A tryptophan stands out at this site, its broad ring carried on a strand near a proline-rich loop. It belongs to the target, a Defence against restriction A C-terminal domain-containing protein from Eubacteriales, shown here as what may be a single domain. The binder is an antibody Fv, numbered sequentially along each chain. All structures and binding outcomes are computational estimates, and none has been measured.

Target sequence: MGFEDMRYYSTQRPITPGSFPKPEGNTIEQIVNFPAKTYVDEIWKQAWGYIDYEKPLSEKDASDYELTQGGAYH

Starting binder: VH: QVQLQQSGPEVVKPGASVKMSCKASGYTLTNIFIHWVRQKPGQGLDWIGYILLNHDLTDYDEKFKGKATLTSDTSTSTAYMELSSLRSEDTAVYYCARTAEIEELPTIIRYWGQGTLVTVSS VL: DIVMTQSPDSLAVSLGERVTMNCKSSQSLFIRRSKKSYLAWYQQKPGQSPKLLIYWASTRASGVPDRFSGSGSGTDFTLTISSVQAEDVAVYYCQQSYLGYTFGGGTKLEIK

Modelled complex:
């Protein structure tokens, strides 16, 4: 199992329907909300949860939806 | 038993604003989403937006931006919706509703208030 | 924006009949790793608030009779009532909750 997914953390809000982009040609692989806002070591910030995409988001999409890129995940 | 109690009906004139309430009971203080939904007479359901209680986080359907304003009061466990610049076509029943707590995606709108009828007439 | 289309607009059936109604979304509502489609069904009886029947396309909500079942995945979904009862007179709405929250136009069920 390699790093196939790109993980993006939501630092400003819980992930809800419509709070994240769905670019054509990309796939949402997983969505996880934490029970409460939680410190995430790899981004040195607190986050509400994360979304795993098959491919990286554009910088515009990540910025528009207030998502912080983590790393590749399986 | 009632989980969400909404304020009573309103009759107002065109151009006015109205602020209605939705009191939640039996909830925890974390990640409680209160949704608002419009139903015009004889018509279907239109999602307006939600507020995440105690975090002052809101989201709105595009057609209700500028029309609806969602707020809350933590001390009374109450969500509010204010509708501005009312017109006759805004006559509808307005429901508040609550999603379940966090799953992967907060998608399940389980509990509904009884609705608040707003009538806009000359 | 996701468009939700329900059919038929209305139908009238006899007590005990099997009923199906359809809901189609303009985009897939499926998330691969969760293996769920984010589609719900609501019942709204005359004069009442909506009541959740089905979520994740096929999961029956607590307290909902076994005669109600949901099926489908991706874009095409069906609500089935295996043996219609008098108290099932209502409008049935589907709703996507994947990209926003969008309701279908509803299917009105009446008893002949």
């Amino acid at each position: 199992m390699g790093f196939e997914d790109m993980r993006y953390y939501s630092t400003q809000r819980p992930i809800t329907p419509g709070s994240f982009p769905k670019p054509e040609g990309n796939t949402i692989e997983q969505i996880v909300n934490f029970p409460a806002k939680t410190y995430v070591d790899e981004i040195w910030k607190q986050a509400w949860g994360y979304i795993d995409y098959e491919k990286p988001l554009s910088e515009k999409d990540a910025s528009d939806y207030e998502l912080t890129q983590g790393g590749a995940y399986h | 038993q009632v989980q969400l109690q909404q304020s009573g009906p309103e009759v107002v004139k065109p151009g006015a604003s109205v602020k209605m309430s939705c009191k939640a009971s039996g909830y925890t203080l974390t990640n409680i989403f209160i949704h608002w939904v419009r139903q015009k007479p004889g018509q279907g359901l239109d999602w307006i937006g939600y507020i995440l209680l105690n975090h002052d986080l809101t989201d709105y359907d595009e057609k209700f931006k500028g029309k609806a304003t969602l707020t809350s009061d933590t001390s009374t466990s109450t969500a509010y919706m204010e509708l501005s610049s009312l017109r006759s076509e805004d006559t509808a029943v307005y429901y508040c509703a609550r999603t379940a707590e966090i799953e992967e995606l907060p998608t399940i709108i389980r509990y509904w208030g009884q609705g608040t009828l707003v009538t806009v007439s000359s | 924006d996701i468009v939700m289309t329900q059919s038929p607009d209305s139908l009238a059936v006899s007590l005990g009949e099997r009923v199906t109604m359809n809901c189609k979304s303009s985009q897939s509502l499926f998330i691969r790793r969760s293996k769920k489609s984010y589609l719900a069904w609501y019942q709204q009886k005359p004069g009442q608030s909506p009541k959740l029947l089905i979520y994740w396309a096929s999961t029956r909500a607590s307290g909902v009779p076994d005669r109600f079942s949901g099926s489908g995945s991706g874009t095409d979904f069906t609500l089935t009532i295996s043996s219609v009862q008098a108290e099932d007179v209502a409008v049935y709405y589907c709703q996507q909750s994947y990209l926003g929250y969008t309701f279908g136009g509803g299917t009105k069920l009446e008893i002949k």

Each trial alters the template, the best design so far, and is judged against it.

The first trial is light-chain Ile31Tyr, in CDR-L1, where the isoleucine packs against the target's own Ile31. Carrying this mutation, the binder is predicted to be severely impaired, and the template stays. No reliable complex emerges. A phenol ring may be too large for this aliphatic contact.

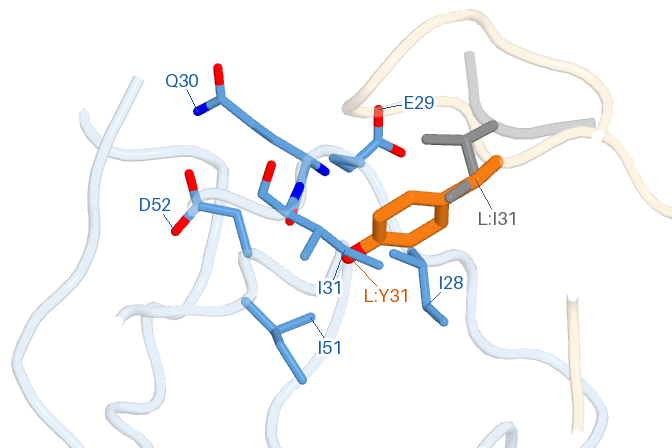
Light-chain Ile31Tyr overlaid on the template's pose near target Ile28 to Ile31, with the old side chain gray, the new one orange and target residues blue. Here and below, any dashes link polar atoms that lie close in one sampled model; some don't hold up in repeat predictions, and the text doesn't count them.

Light-chain Gly100Ala alters a CDR-L3 residue that grazes target Pro17 and Gly18. The mutation greatly compromises predicted affinity and is dropped. The model finds no dependable pose, perhaps because a methyl group crowds the target loop or restricts a backbone turn that glycine allows.

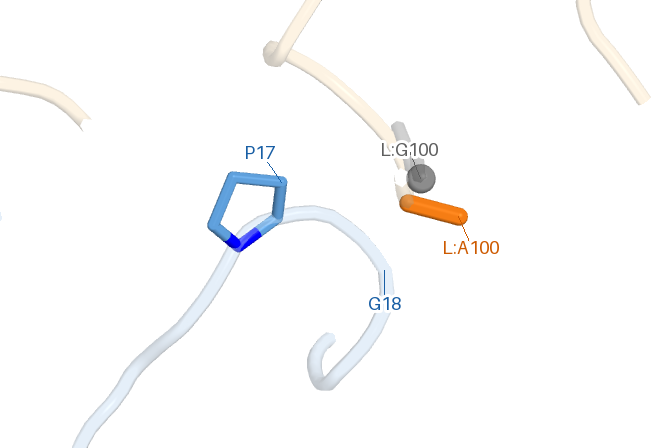
Light-chain Gly100Ala overlaid on the template's pose beside target Pro17 and Gly18.

Heavy-chain Ile102Val shortens a CDR-H3 side chain with no consistent target contact. Adding it should make binding weaker, so the template stands. The variant's placement is uncertain, and direct contacts do not explain the loss.

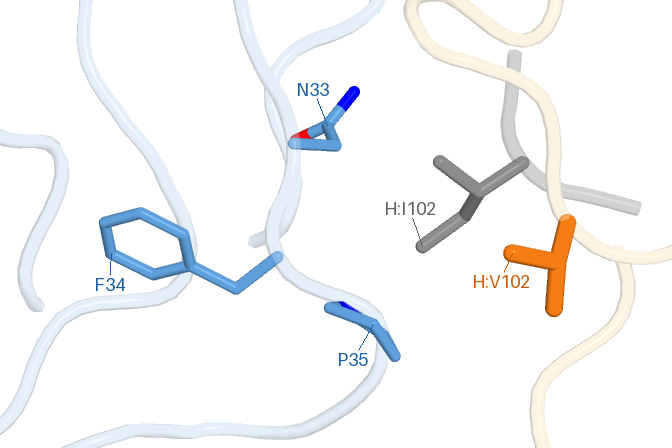
Heavy-chain Ile102Val near target Asn33, Phe34 and Pro35.

Heavy-chain Leu52Phe + His55Tyr changes two CDR-H2 residues, which lie against target Pro14 and Trp48, respectively. For modelled binding the pair is beneficial, and it enters the template. Phe52 now spans both target residues, while Tyr55 stays on Trp48. Heavy-chain Thr58 gains a backbone hydrogen bond to target Arg13, and heavy-chain Ile102 reaches target Pro14. Aromatic faces pack well on proline and tryptophan rings, a plausible source of the gain, though neither mutation is tested alone.

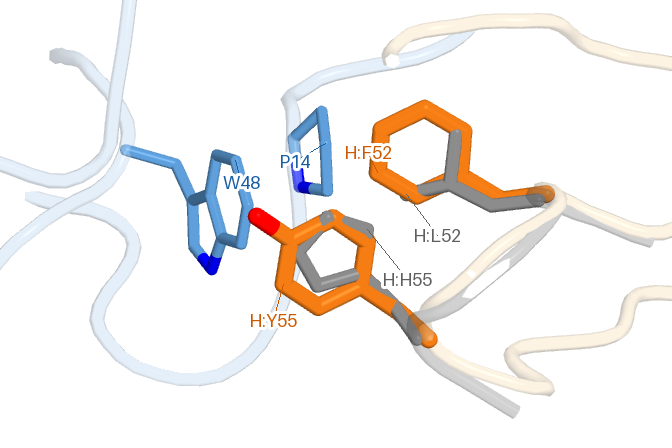
Heavy-chain Leu52Phe + His55Tyr with target Pro14 and Trp48.

Light-chain Ile31Leu + Ser97His replaces the partner of target Ile31 and a CDR-L3 serine that skims target Pro17. The combination pushes predicted binding sharply downward and is discarded. With no credible pose, the cause could be either the shifted branch point of leucine or the added imidazole ring.

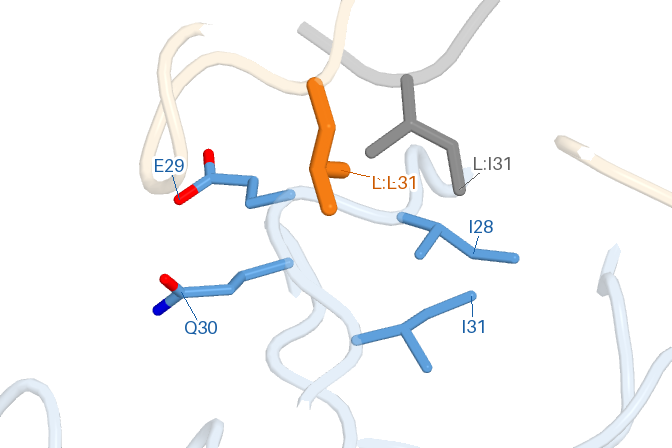
Light-chain Ile31Leu near target Ile28, Glu29, Gln30 and Ile31.

Light-chain Ser97Arg changes that same serine at the edge of target Pro17. The variant's computed grip loosens greatly, and the template is retained. No convincing complex forms. A long, charged side chain probably fits poorly beside a proline that offers it no countercharge.

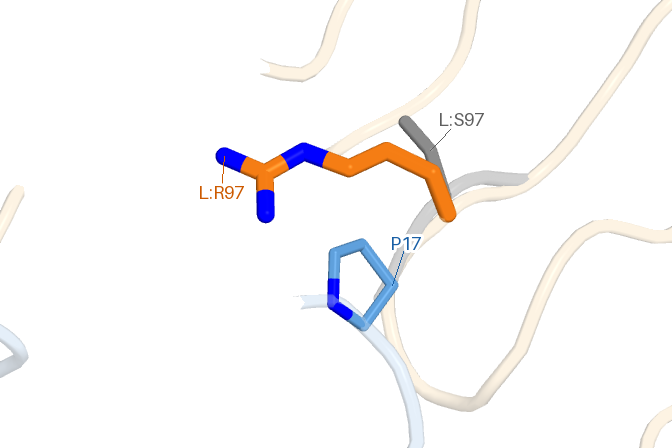
Light-chain Ser97Arg overlaid on the template's pose beside target Pro17.

Heavy-chain Thr30Asp + light-chain Ser97Leu pairs a CDR-H1 position lacking steady target contact with the serine bordering target Pro17. Carrying both, the binder is improved in predicted binding and becomes the template. Asp30 still has no steady partner, and Leu97 only brushes the proline. Elsewhere, light-chain Tyr98 gains a backbone-to-backbone hydrogen bond with target Gly18, while heavy-chain Ile102 leaves target Pro14. The benefit may come indirectly from loop positioning, and cannot be assigned to either mutation.

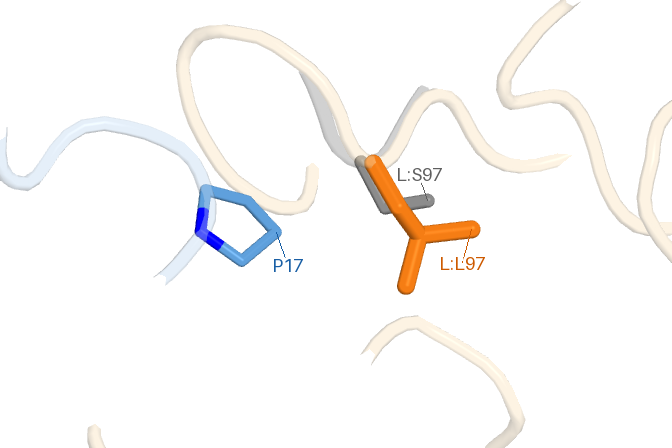
Light-chain Ser97Leu beside target Pro17.

Light-chain Leu97Arg + Leu99Pro exchanges two CDR-L3 leucines, one at the fringe of target Pro17 and the other resting on target Phe20 and Lys22. The mutations badly compromise expected affinity and are set aside. The pose is unresolved. Arginine has already fared poorly at 97, and proline may also distort the loop while removing leucine's reach.

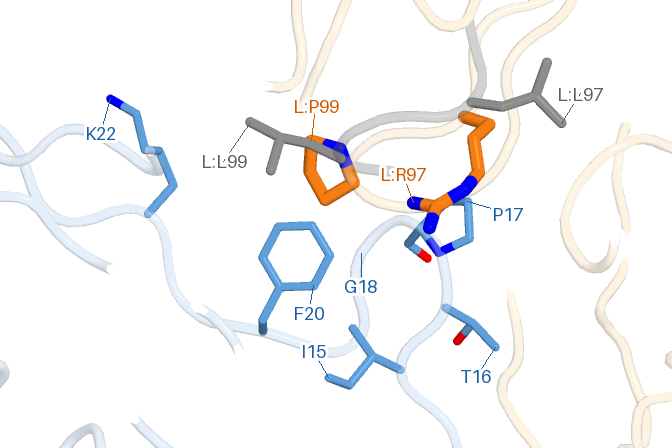
Light-chain Leu97Arg + Leu99Pro overlaid on the template's pose near target Pro17, Gly18, Phe20 and Lys22.

Light-chain Arg33Gly + Tyr38Phe falls within CDR-L1. Arg33 forms a salt bridge with target Asp52, packs on target Glu29 and Gln30, and shares a backbone hydrogen bond with Glu29; Tyr38 makes no lasting contact. Adding the pair should weaken binding, and it is not kept. Gly33 preserves only the backbone bond, and Phe38 gains nothing. Lost charge pairing and packing are the likely cost, although Phe38 may contribute.

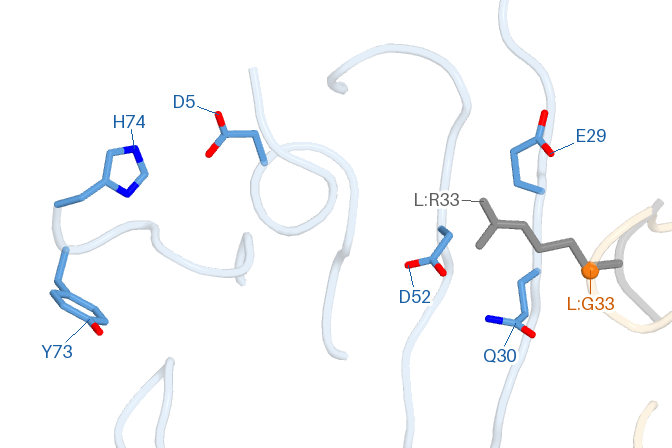
Light-chain Arg33Gly near target Asp5, Glu29, Gln30 and Asp52.

In light-chain Ile31Thr + Leu99Ile, the outgoing isoleucine touches target Gln30 and Ile31, and the leucine touches target Phe20 and Lys22. For predicted binding the pair is very harmful, leaving the template unchanged. Thr31 shifts to target Ile28 and Glu29, while Ile99 keeps only Lys22. Light-chain Arg33 comes close to the like charge of target Arg7. Heavy-chain Thr58 loses its bond to target Arg13, and heavy-chain Leu105 leaves target Ile15 and Thr16. Changing these two hydrophobic contacts seems to unsettle the wider interface.

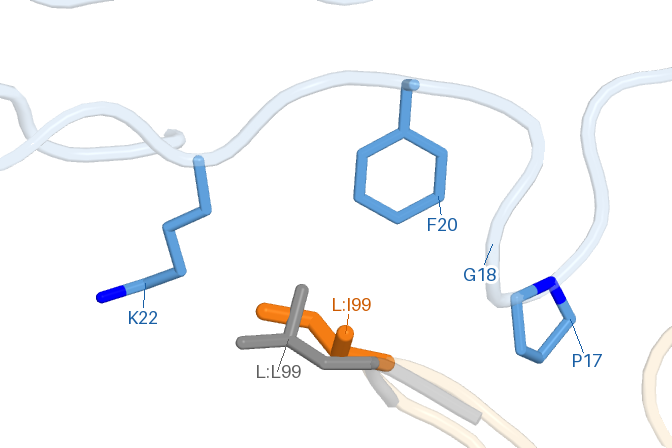
Light-chain Leu99Ile near target Pro17, Gly18, Phe20 and Lys22.

Light-chain Arg33Lys + Leu97Tyr replaces the arginine bridging to target Asp52 and the leucine skirting target Pro17. Together they drive modelled binding far downward and are rejected. Lys33 retains the contacts with target Glu29 and Gln30 but pairs with target Asp5 instead, and Tyr97 remains peripheral. Light-chain Ile31 picks up target Glu29. Heavy-chain Thr58 and Glu104 lose backbone bonds to target Arg13 and Asn33, respectively, and heavy-chain Leu105 loses target Ile15. Either lysine's smaller charged group or tyrosine's bulk could be shifting the Fv.

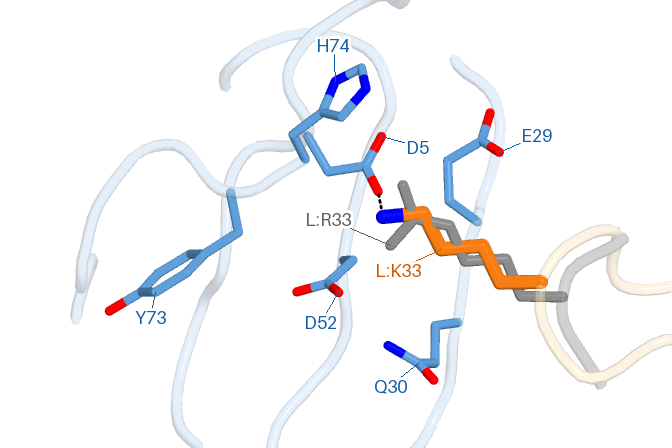
Light-chain Arg33Lys near target Asp5, Glu29, Gln30 and Asp52.

Light-chain Tyr98Thr replaces a CDR-L3 residue that packs on target Phe20 and Ile28 and bonds through its backbone to target Gly18. The variant's grip is expected to loosen drastically, so tyrosine stays. No trustworthy pose is found. Threonine is probably too short to cover the two hydrophobic side chains.

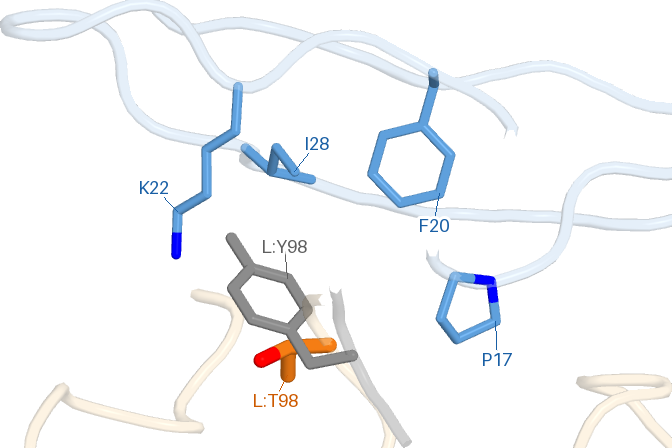
Light-chain Tyr98Thr near target Pro17, Phe20, Lys22 and Ile28.

Heavy-chain Glu101Leu changes a CDR-H3 glutamate with no stable target partner. Carrying it, the binder shows improved predicted binding and takes over as the template. Leu101 packs against target Pro14, Asn33 and Trp48, although heavy-chain Thr107 loses touch with target Pro17. Leucine likely suits this largely nonpolar patch, where a carboxylate would be costly to bury.

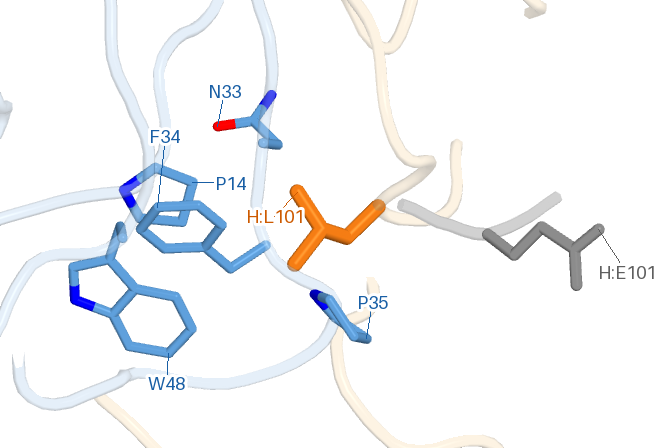
Heavy-chain Glu101Leu among target Pro14, Asn33, Phe34, Pro35 and Trp48.

Heavy-chain Phe52Tyr + light-chain Arg33Ser alters the ring on target Pro14 and Trp48 and the arginine that now bridges both target Asp5 and Asp52. The mutations severely compromise computed affinity and are not adopted. The complex cannot be placed with confidence. Serine cannot form those salt bridges, and the added hydroxyl may be unwelcome among the rings, but the two effects cannot be separated.

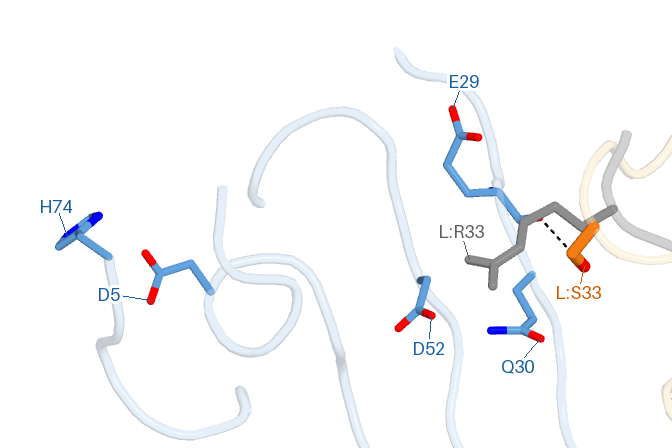
Light-chain Arg33Ser near target Asp5, Glu29, Gln30 and Asp52.

Heavy-chain Asn31Tyr + light-chain Arg32Tyr replaces a CDR-H1 hydrogen bond to the backbone of target Pro35 and a CDR-L1 salt bridge to target Glu29. Adding both should make binding much weaker, and the template holds. No secure pose results, plausibly because bulky rings reproduce neither asparagine's short polar reach nor arginine's charge.

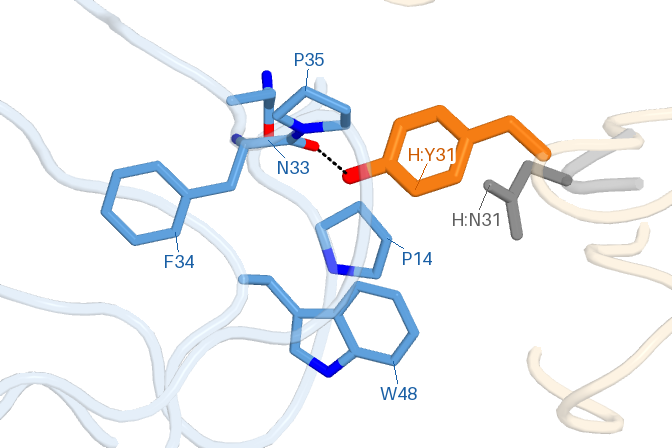
Heavy-chain Asn31Tyr near target Asn33, Phe34, Pro35 and Trp48.

Light-chain Leu99Arg puts a positive charge in place of the leucine on target Phe20 and Lys22. For binding, it is predicted to be highly harmful, and leucine is retained. The model settles on no firm arrangement. Arginine may both spoil the nonpolar packing and repel the target lysine.

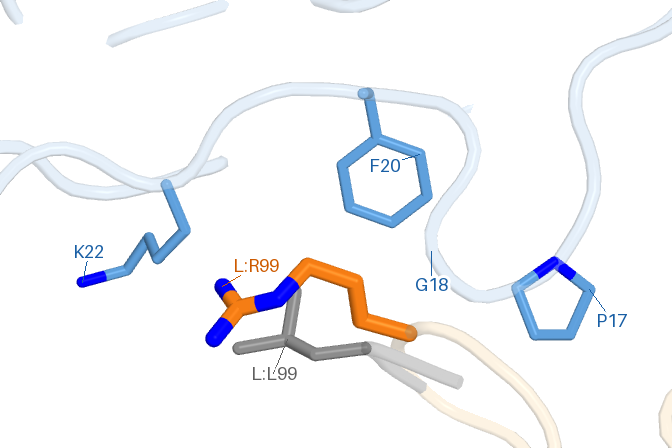
Light-chain Leu99Arg overlaid on the template's pose near target Phe20 and Lys22.

The best design carries heavy-chain Thr30Asp + Leu52Phe + His55Tyr + Glu101Leu and light-chain Ser97Leu. Its interface is confidently modelled, and it is predicted to bind far better than the starting Fv.

Final binder: VH: QVQLQQSGPEVVKPGASVKMSCKASGYTLDNIFIHWVRQKPGQGLDWIGYIFLNYDLTDYDEKFKGKATLTSDTSTSTAYMELSSLRSEDTAVYYCARTALIEELPTIIRYWGQGTLVTVSS VL: DIVMTQSPDSLAVSLGERVTMNCKSSQSLFIRRSKKSYLAWYQQKPGQSPKLLIYWASTRASGVPDRFSGSGSGTDFTLTISSVQAEDVAVYYCQQLYLGYTFGGGTKLEIK

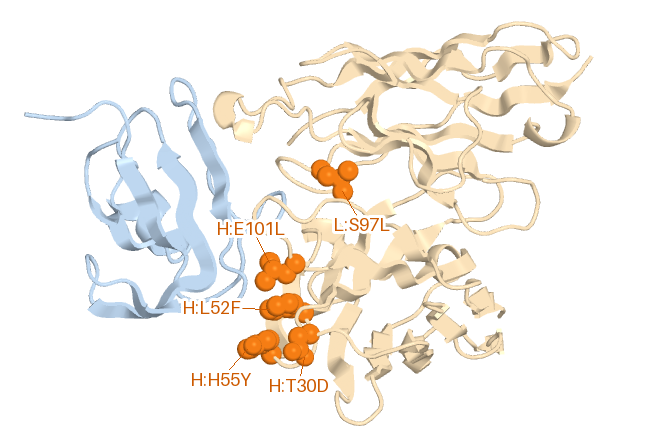
The final complex, with the target pale blue, the binder pale orange and side chains that differ from the start as orange spheres.

The predictions favor a binder that covers target Pro14 and Trp48 with aromatic rings at heavy-chain 52 and 55 and leucine at heavy-chain 101. Heavy-chain Phe33, Tyr50, Leu105 and Pro106, with light-chain Tyr101, pack along the target loop from Pro14 to Pro17, while heavy-chain Asn31 bonds to the backbone of target Pro35. In the light chain, the models prefer Ile31 on target Ile31, Tyr98 on target Phe20 and Ile28, Leu99 on target Phe20 and Lys22, and arginines at 32 and 33 facing target Glu29, Asp5 and Asp52.

They disfavor arginine at light-chain 97 or 99, a ring at light-chain 31, a short side chain at light-chain 98, and even a methyl group at light-chain 100. Close substitutes also call for caution, since shortening heavy-chain Ile102 to valine lowers predicted binding although that residue has no steady contact at the time.